Mutating a minibinder against a Helicobacter heilmannii tetratricopeptide repeat protein

The target was a tetratricopeptide repeat protein from Helicobacter heilmannii, possibly just one domain of it.

Target sequence: MLLGYMHDTGQGAPENTQKAMRYYQQAANLGNAEAYYNMAMLHKRAKDYDQALQILKKAAKMGYNAAYYGLGKMYYKGQGVAQDYKQAWHYYQQAAKLDYAQAFLN

Starting binder: SRQERQAQVLARLDALAAAVAIAGELTPEEKEALRAELKQTIEESDSPYGKAKARDLLEKLERNMAQ

Predicted complex (target, then binder):
């Protein structure tokens, strides 16, 4: 994770971004949820919003809360999707492990 | 873990921000619940960032409610 972070902080040429992506992919294959978020952020910086969305949706299906946070941010800013504060709110609630529907059951 | 709790706090703050952004679409009951949530967040947060952000959101919501 630290090596991926160092590459992610923009320490130079596209080669460092490619190395960060490979490192994050290896960590993601081992089930590291933060790696999915970092991979999506690299795609966002490259304005490859479709790939960022696909990566975040896959990670969210696997139950990683960082992916819900990333999806929320993309809807909040309208990146690759039309800006939608209600959808952002929904994803952010899931990322925070909030369940307002559960409050009605109690 | 501390890292998981911090991530949950940030997501909660961003959820509150998204809700305040659509305050004009919220019912009076939803606005009151959001207001109460923001006040609780201010009181319970251990983070100066979290307190400041929640206070800013509360002010924005209360301006909407006063209109």
């Amino acid at each position: 994770m630290l090596l991926g972070y160092m590459h992610d902080t923009g320490q130079g040429a596209p080669e460092n971004t490619q190395k960060a992506m490979r490192y994050y992919q290896q960590a993601a294959n081992l089930g590291n949820a933060e790696a999915y978020y970092n991979m999506a952020m690299l795609h966002k910086r490259a304005k490859d919003y479709d790939q960022a969305l696909q990566i975040l949706k896959k990670a969210a299906k696997m139950g990683y809360n960082a992916a819900y946070y990333g999806l929320g941010k993309m809807y909040y800013k309208g990146q690759g999707v039309a800006q939608d504060y209600k959808q952002a709110w929904h994803y952010y609630q899931q990322a925070a492990k909030l369940d307002y529907a559960q409050a009605f059951l109690n | 873990s501390r890292q998981e709790r911090q991530a949950q706090v940030l997501a909660r703050l961003d959820a509150l921000a998204a809700a305040v952004a659509i305050a004009g679409e919220l019912t009076p009951e939803e606005k009151e619940a959001l207001r109460a949530e923001l006040k609780q967040t201010i009181e319970e947060s251990d983070s100066p960032y979290g307190k400041a952000k929640a206070r800013d959101l509360l002010e924005k919501l209360e301006r909407n409610m006063a209109q």

None of these binders was made or tested, so every structure and binding effect here is a prediction.

The first candidate carried D14->L, which was predicted to loosen the binder's hold. In the starting design, D14 sat on the binder's first helix, hydrogen bonded to target Y69 and lay against both Y69 and Y92. With leucine there was no reliable pose to inspect. Leucine cannot make that bond and is also bulkier and greasier, so this result alone could not separate those causes.

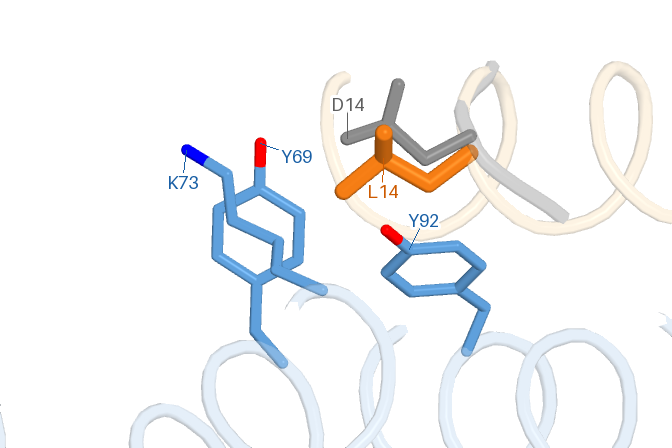
D14->L overlaid on the earlier design's pose near target Y69, K73 and Y92, with the old side chain gray, the new one orange and target residues blue. Each close-up shows one of several predicted models, with close polar atoms joined by dashes; the text follows the consensus of the predictions, so the two can differ.

With D14->S, predicted binding was about unchanged, and the starting design remained the incumbent. Serine kept the contact with target Y92 but gave up Y69, hydrogen bond included, while binder Q3 picked up target E34. That suggested the bond was dispensable with a small polar residue here, though the new contact may have compensated.

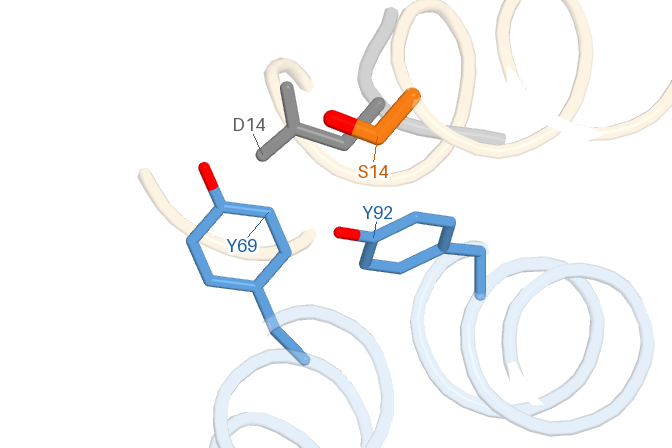
D14->S beside target Y69 and Y92.

A18->P pushed predicted binding sharply downward. Binder A18, also in the first helix, had nestled against target Y76, W89 and Y92, and the proline version found no dependable pose. Proline lacks the backbone NH that a helix uses for hydrogen bonding, so it probably distorted the stretch facing those rings.

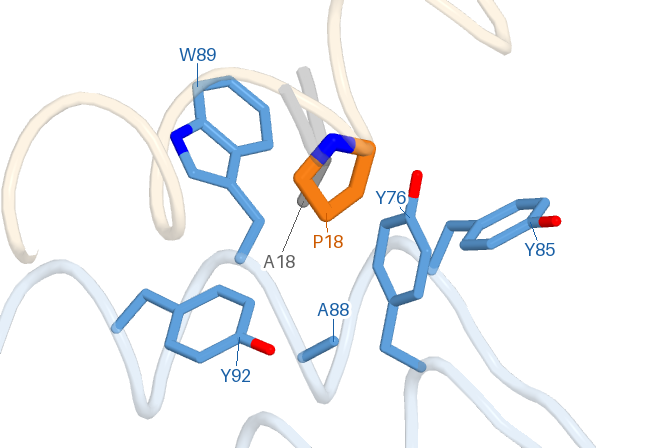
A18->P overlaid on the earlier design's pose, with target Y76, Y85, A88, W89 and Y92.

For D14->I, the model expected binding to fall. No trustworthy pose replaced the aspartate's contacts with target Y69 and Y92. Since serine had shed the hydrogen bond without a clear penalty, the likelier problem with both isoleucine and leucine was a branched hydrocarbon in a spot suited to something smaller or more polar.

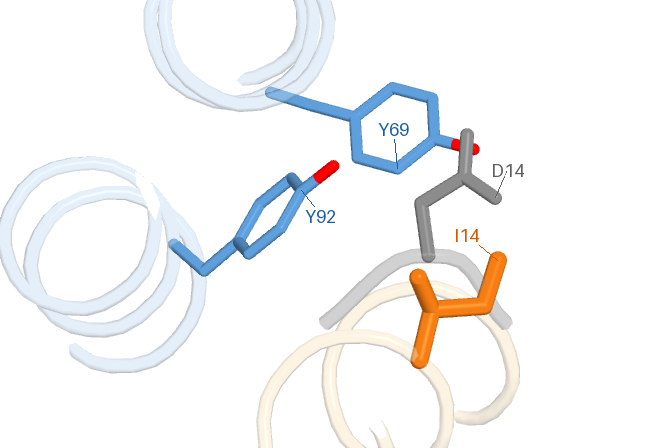
D14->I next to target Y69 and Y92.

The prediction for A18->M was impaired binding, with the placement of the binder left uncertain. Methionine is comfortable in helices and often packs well on aromatic rings, so the proline explanation did not apply. More likely, target Y76, W89 and Y92 left room for alanine's methyl group and little else.

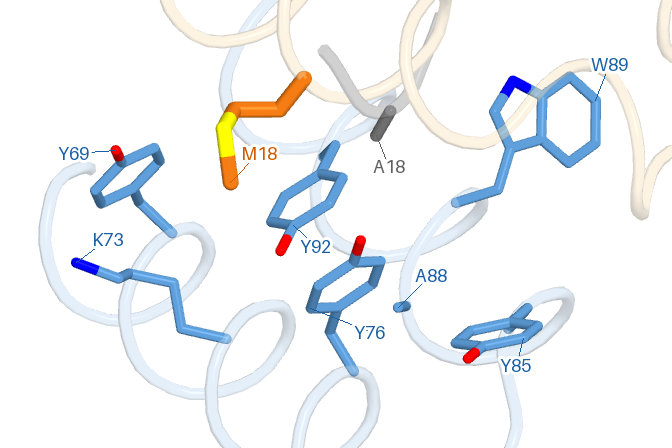
A18->M among target Y69, K73, Y76, Y85, A88, W89 and Y92.

A11->P came out as probably a worse binder. Binder A11 had rested on target Y69, A95 and A96, and the mutant could not be placed with any certainty. A proline in the middle of the binder's first helix would be expected to disturb the backbone, which matters where a short side chain lets that backbone approach the target closely.

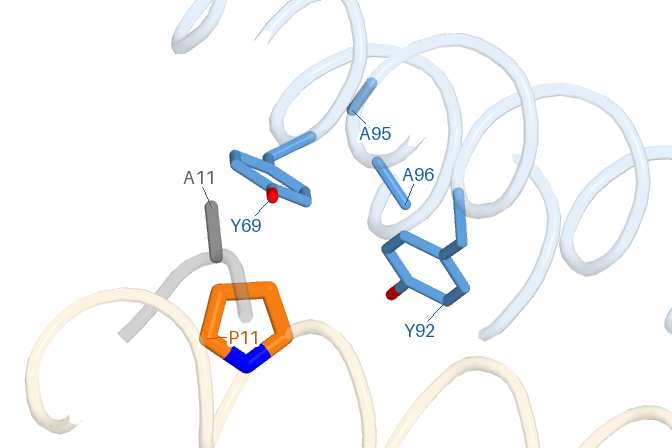
A11->P with target Y69, Y92, A95 and A96.

With E25->P in place, the modelled hold was far looser. Binder E25, near the end of the first helix, had formed a salt bridge with target K86, and no convincing pose emerged without it. Proline both removed the negative charge and constrained the backbone, so the loss could not be pinned on the salt bridge alone.

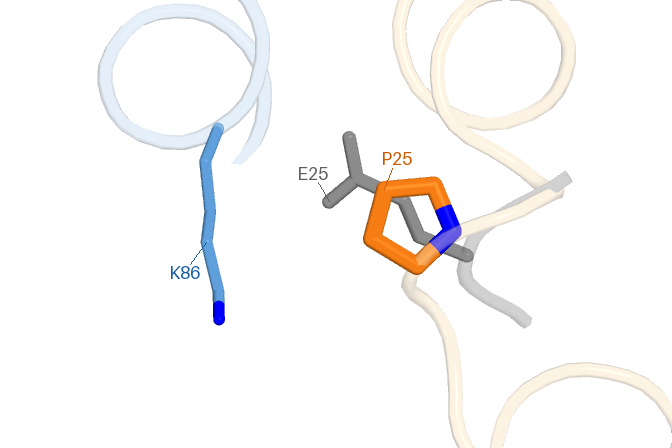
E25->P near target K86.

Making A21->K was predicted to improve binding greatly, and this candidate became the incumbent. Binder A21 had touched only target Y85, whereas lysine also reached Y76, and the binder shifted its pose. Lysine's long, flexible chain can lie along tyrosine rings while its charged tip stays in water or near a ring face. That plausibly suited this pair, though the shift may have contributed too.

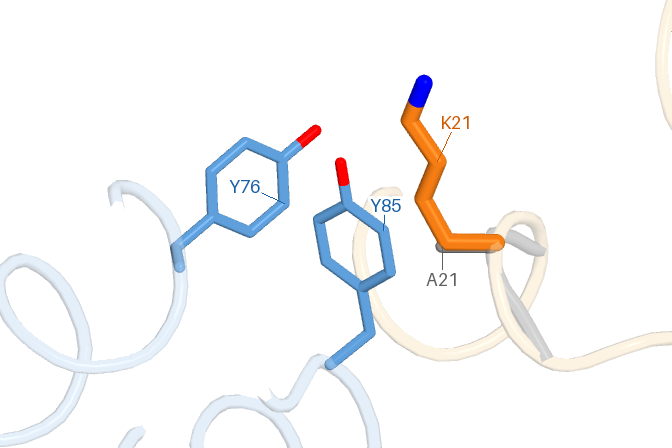
A21->K with target Y76 and Y85, the earlier binder superposed on the candidate's pose.

K21->L drove predicted binding far below the new incumbent's. Where lysine had lain against target Y76 and Y85, leucine made no consistent contact, and the binder sat in a different pose. Hydrophobicity alone evidently did not satisfy these tyrosines. Alanine and leucine both lack lysine's reach and charge, and either property could have mattered. K21 stayed.

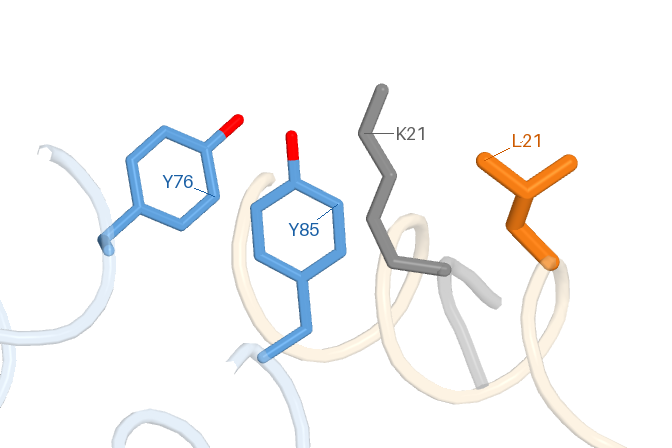
K21->L alongside target Y76 and Y85.

For A18->R, the model expected a steep drop. In the incumbent, A18 sat against target Y76 and W89, and arginine left no credible pose. A long cationic side chain had suited binder position 21, one turn away, but here it probably had nowhere to go. That agreed with the crowding inferred from methionine, with the possible added cost of burying a charge.

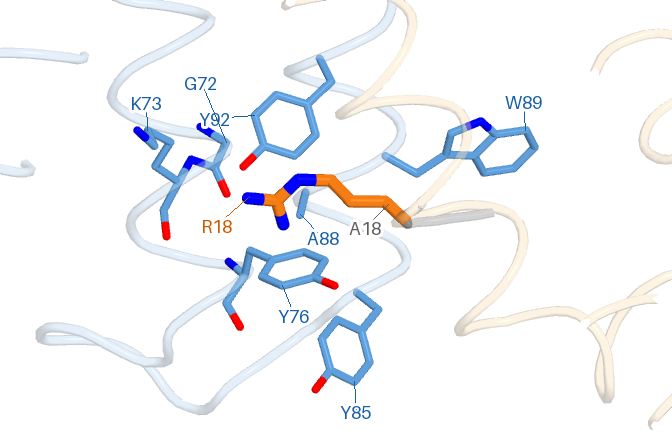
A18->R overlaid on the earlier design's pose, with target G72, K73, Y76, Y85, A88, W89 and Y92.

The model's verdict on A19->I was severely impaired binding. Binder A19 had leaned on target W89, and the isoleucine candidate gave no pose worth trusting. Isoleucine branches right next to the backbone and favors helices less than alanine does, so it may have crowded the tryptophan or strained the first helix.

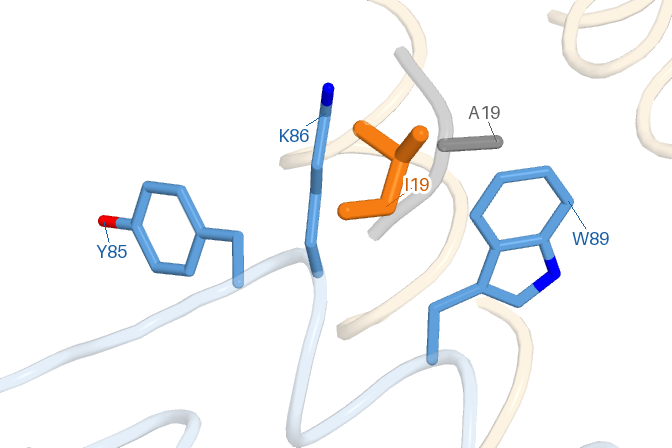
A19->I near target Y85, K86 and W89.

A7->L was probably a better binder, and it took over as the incumbent, with K21 retained. Binder A7, early in the first helix, had only grazed target D99. Leucine settled against N65, A66 and Y69, the pose shifted, and binder Q8 gained a contact with target A96. This position apparently had spare room, letting a larger nonpolar side chain cover a methyl group and a tyrosine ring that alanine had not reached.

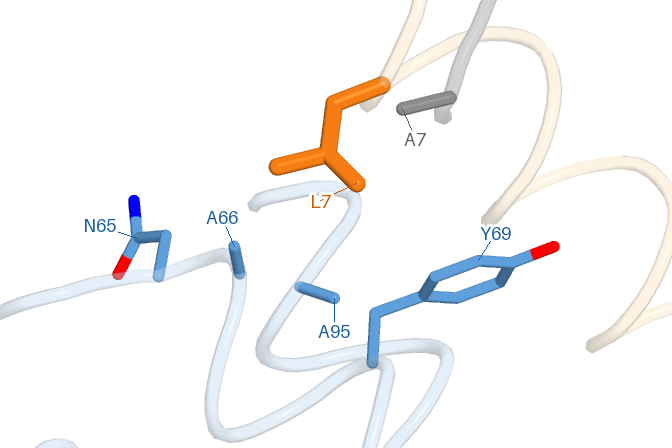
A7->L with target N65, A66, Y69 and A95.

Given A11->W, the binder's hold was predicted to loosen a great deal. Tryptophan kept alanine's contacts with target Y69, A95 and A96 and added N65 and A66. However, binder L7 lost A66 and Y69, and Q8 lost A96. The big ring seemed to take over surface that leucine had been using, so touching more of the target from one position came at its neighbors' expense.

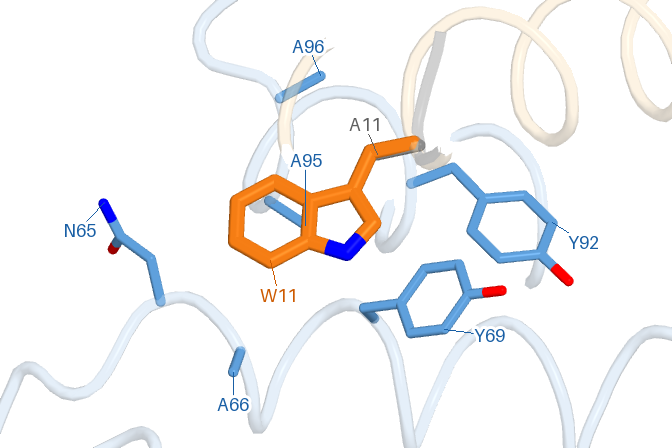
A11->W among target N65, A66, Y69, Y92, A95 and A96.

With I22->W, modelled binding stayed about where it was, and the incumbent kept its isoleucine. Binder I22, late in the first helix, had touched target Y85 and K86. Tryptophan kept K86 and traded Y85 for W89. Exchanging one aromatic partner for another looked like an even swap, at a position apparently open enough to accept bulk.

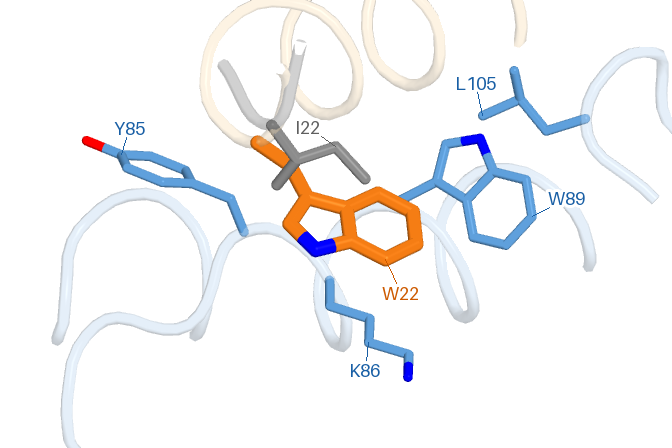
I22->W beside target Y85, K86, W89 and L105.

L7->M moved predicted binding essentially nowhere, so L7 was kept. Methionine held on to target A66 and Y69 but dropped leucine's contact with N65. The two side chains are similar in size and both nonpolar, which suggested that covering A66 and Y69 mattered more than the exact shape or the contact with N65.

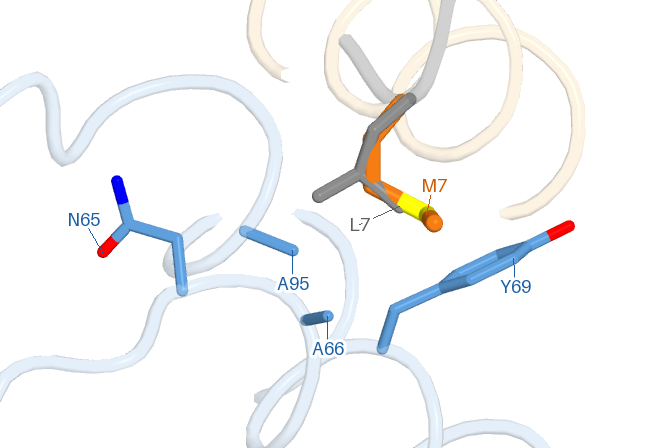
L7->M with target N65, A66, Y69 and A95.

For A11->F, the model expected binding to fall a long way. Phenylalanine still touched target Y69 and A96 but lost A95, and the pose shifted. As with tryptophan, binder L7 came off A66 and Y69, and Q8 came off A96. Seeing the same losses with both rings strengthened the inference that bulk at position 11 kept the neighboring residues from seating.

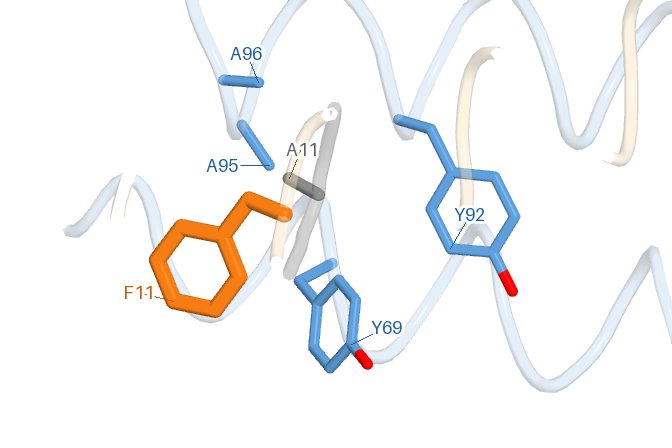
A11->F near target Y69, Y92, A95 and A96.

The best design overall was the starting binder plus A21->K and A7->L. It was predicted to bind far better than the start, and its interface was modelled with confidence.

Final binder: SRQERQLQVLARLDALAAAVKIAGELTPEEKEALRAELKQTIEESDSPYGKAKARDLLEKLERNMAQ

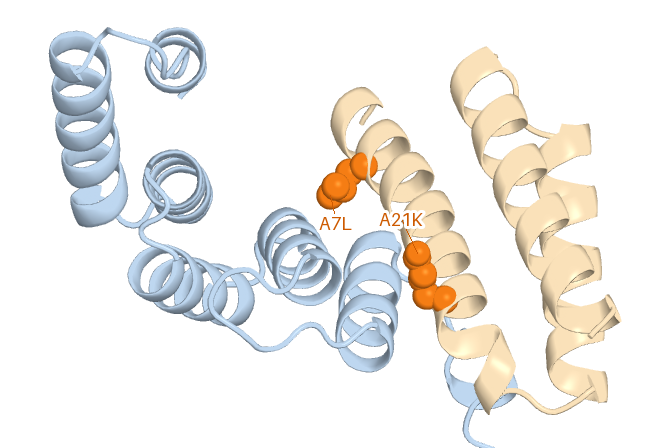
The whole final complex, with the target pale blue, the binder pale orange and the side chains that differ from the start as orange spheres.

For this target, the predictions favored an unbroken first helix laid across a surface rich in aromatic rings, with small residues in the middle and longer ones toward the ends. Binder position 7 did best with a medium nonpolar side chain, leucine or methionine, on target A66 and Y69. Position 21 favored lysine against Y76 and Y85. Alanine was preferred over everything tried at 11, facing Y69, A95 and A96, and at 18, facing Y76, W89 and Y92. It also beat isoleucine at 19, which lay against F104 in the final model.

Binder position 14 accepted a small polar residue, aspartate or serine, and 22 took either isoleucine or tryptophan. E25 looked worth keeping for its salt bridge to target K86, although only proline was tried there. The remaining contacts, binder Q8 on target A96, R12 on L98, A15 on Y92, L26 on F104 and E37 on Y100, were never probed by mutating those residues.

The predictions argued against proline in the contact helix, aromatic rings at 11, long side chains at 18, branched hydrophobic residues at 14 or 19, and leucine in place of K21. Extra size was favored only where it could reach more of the target without displacing the rest of the helix.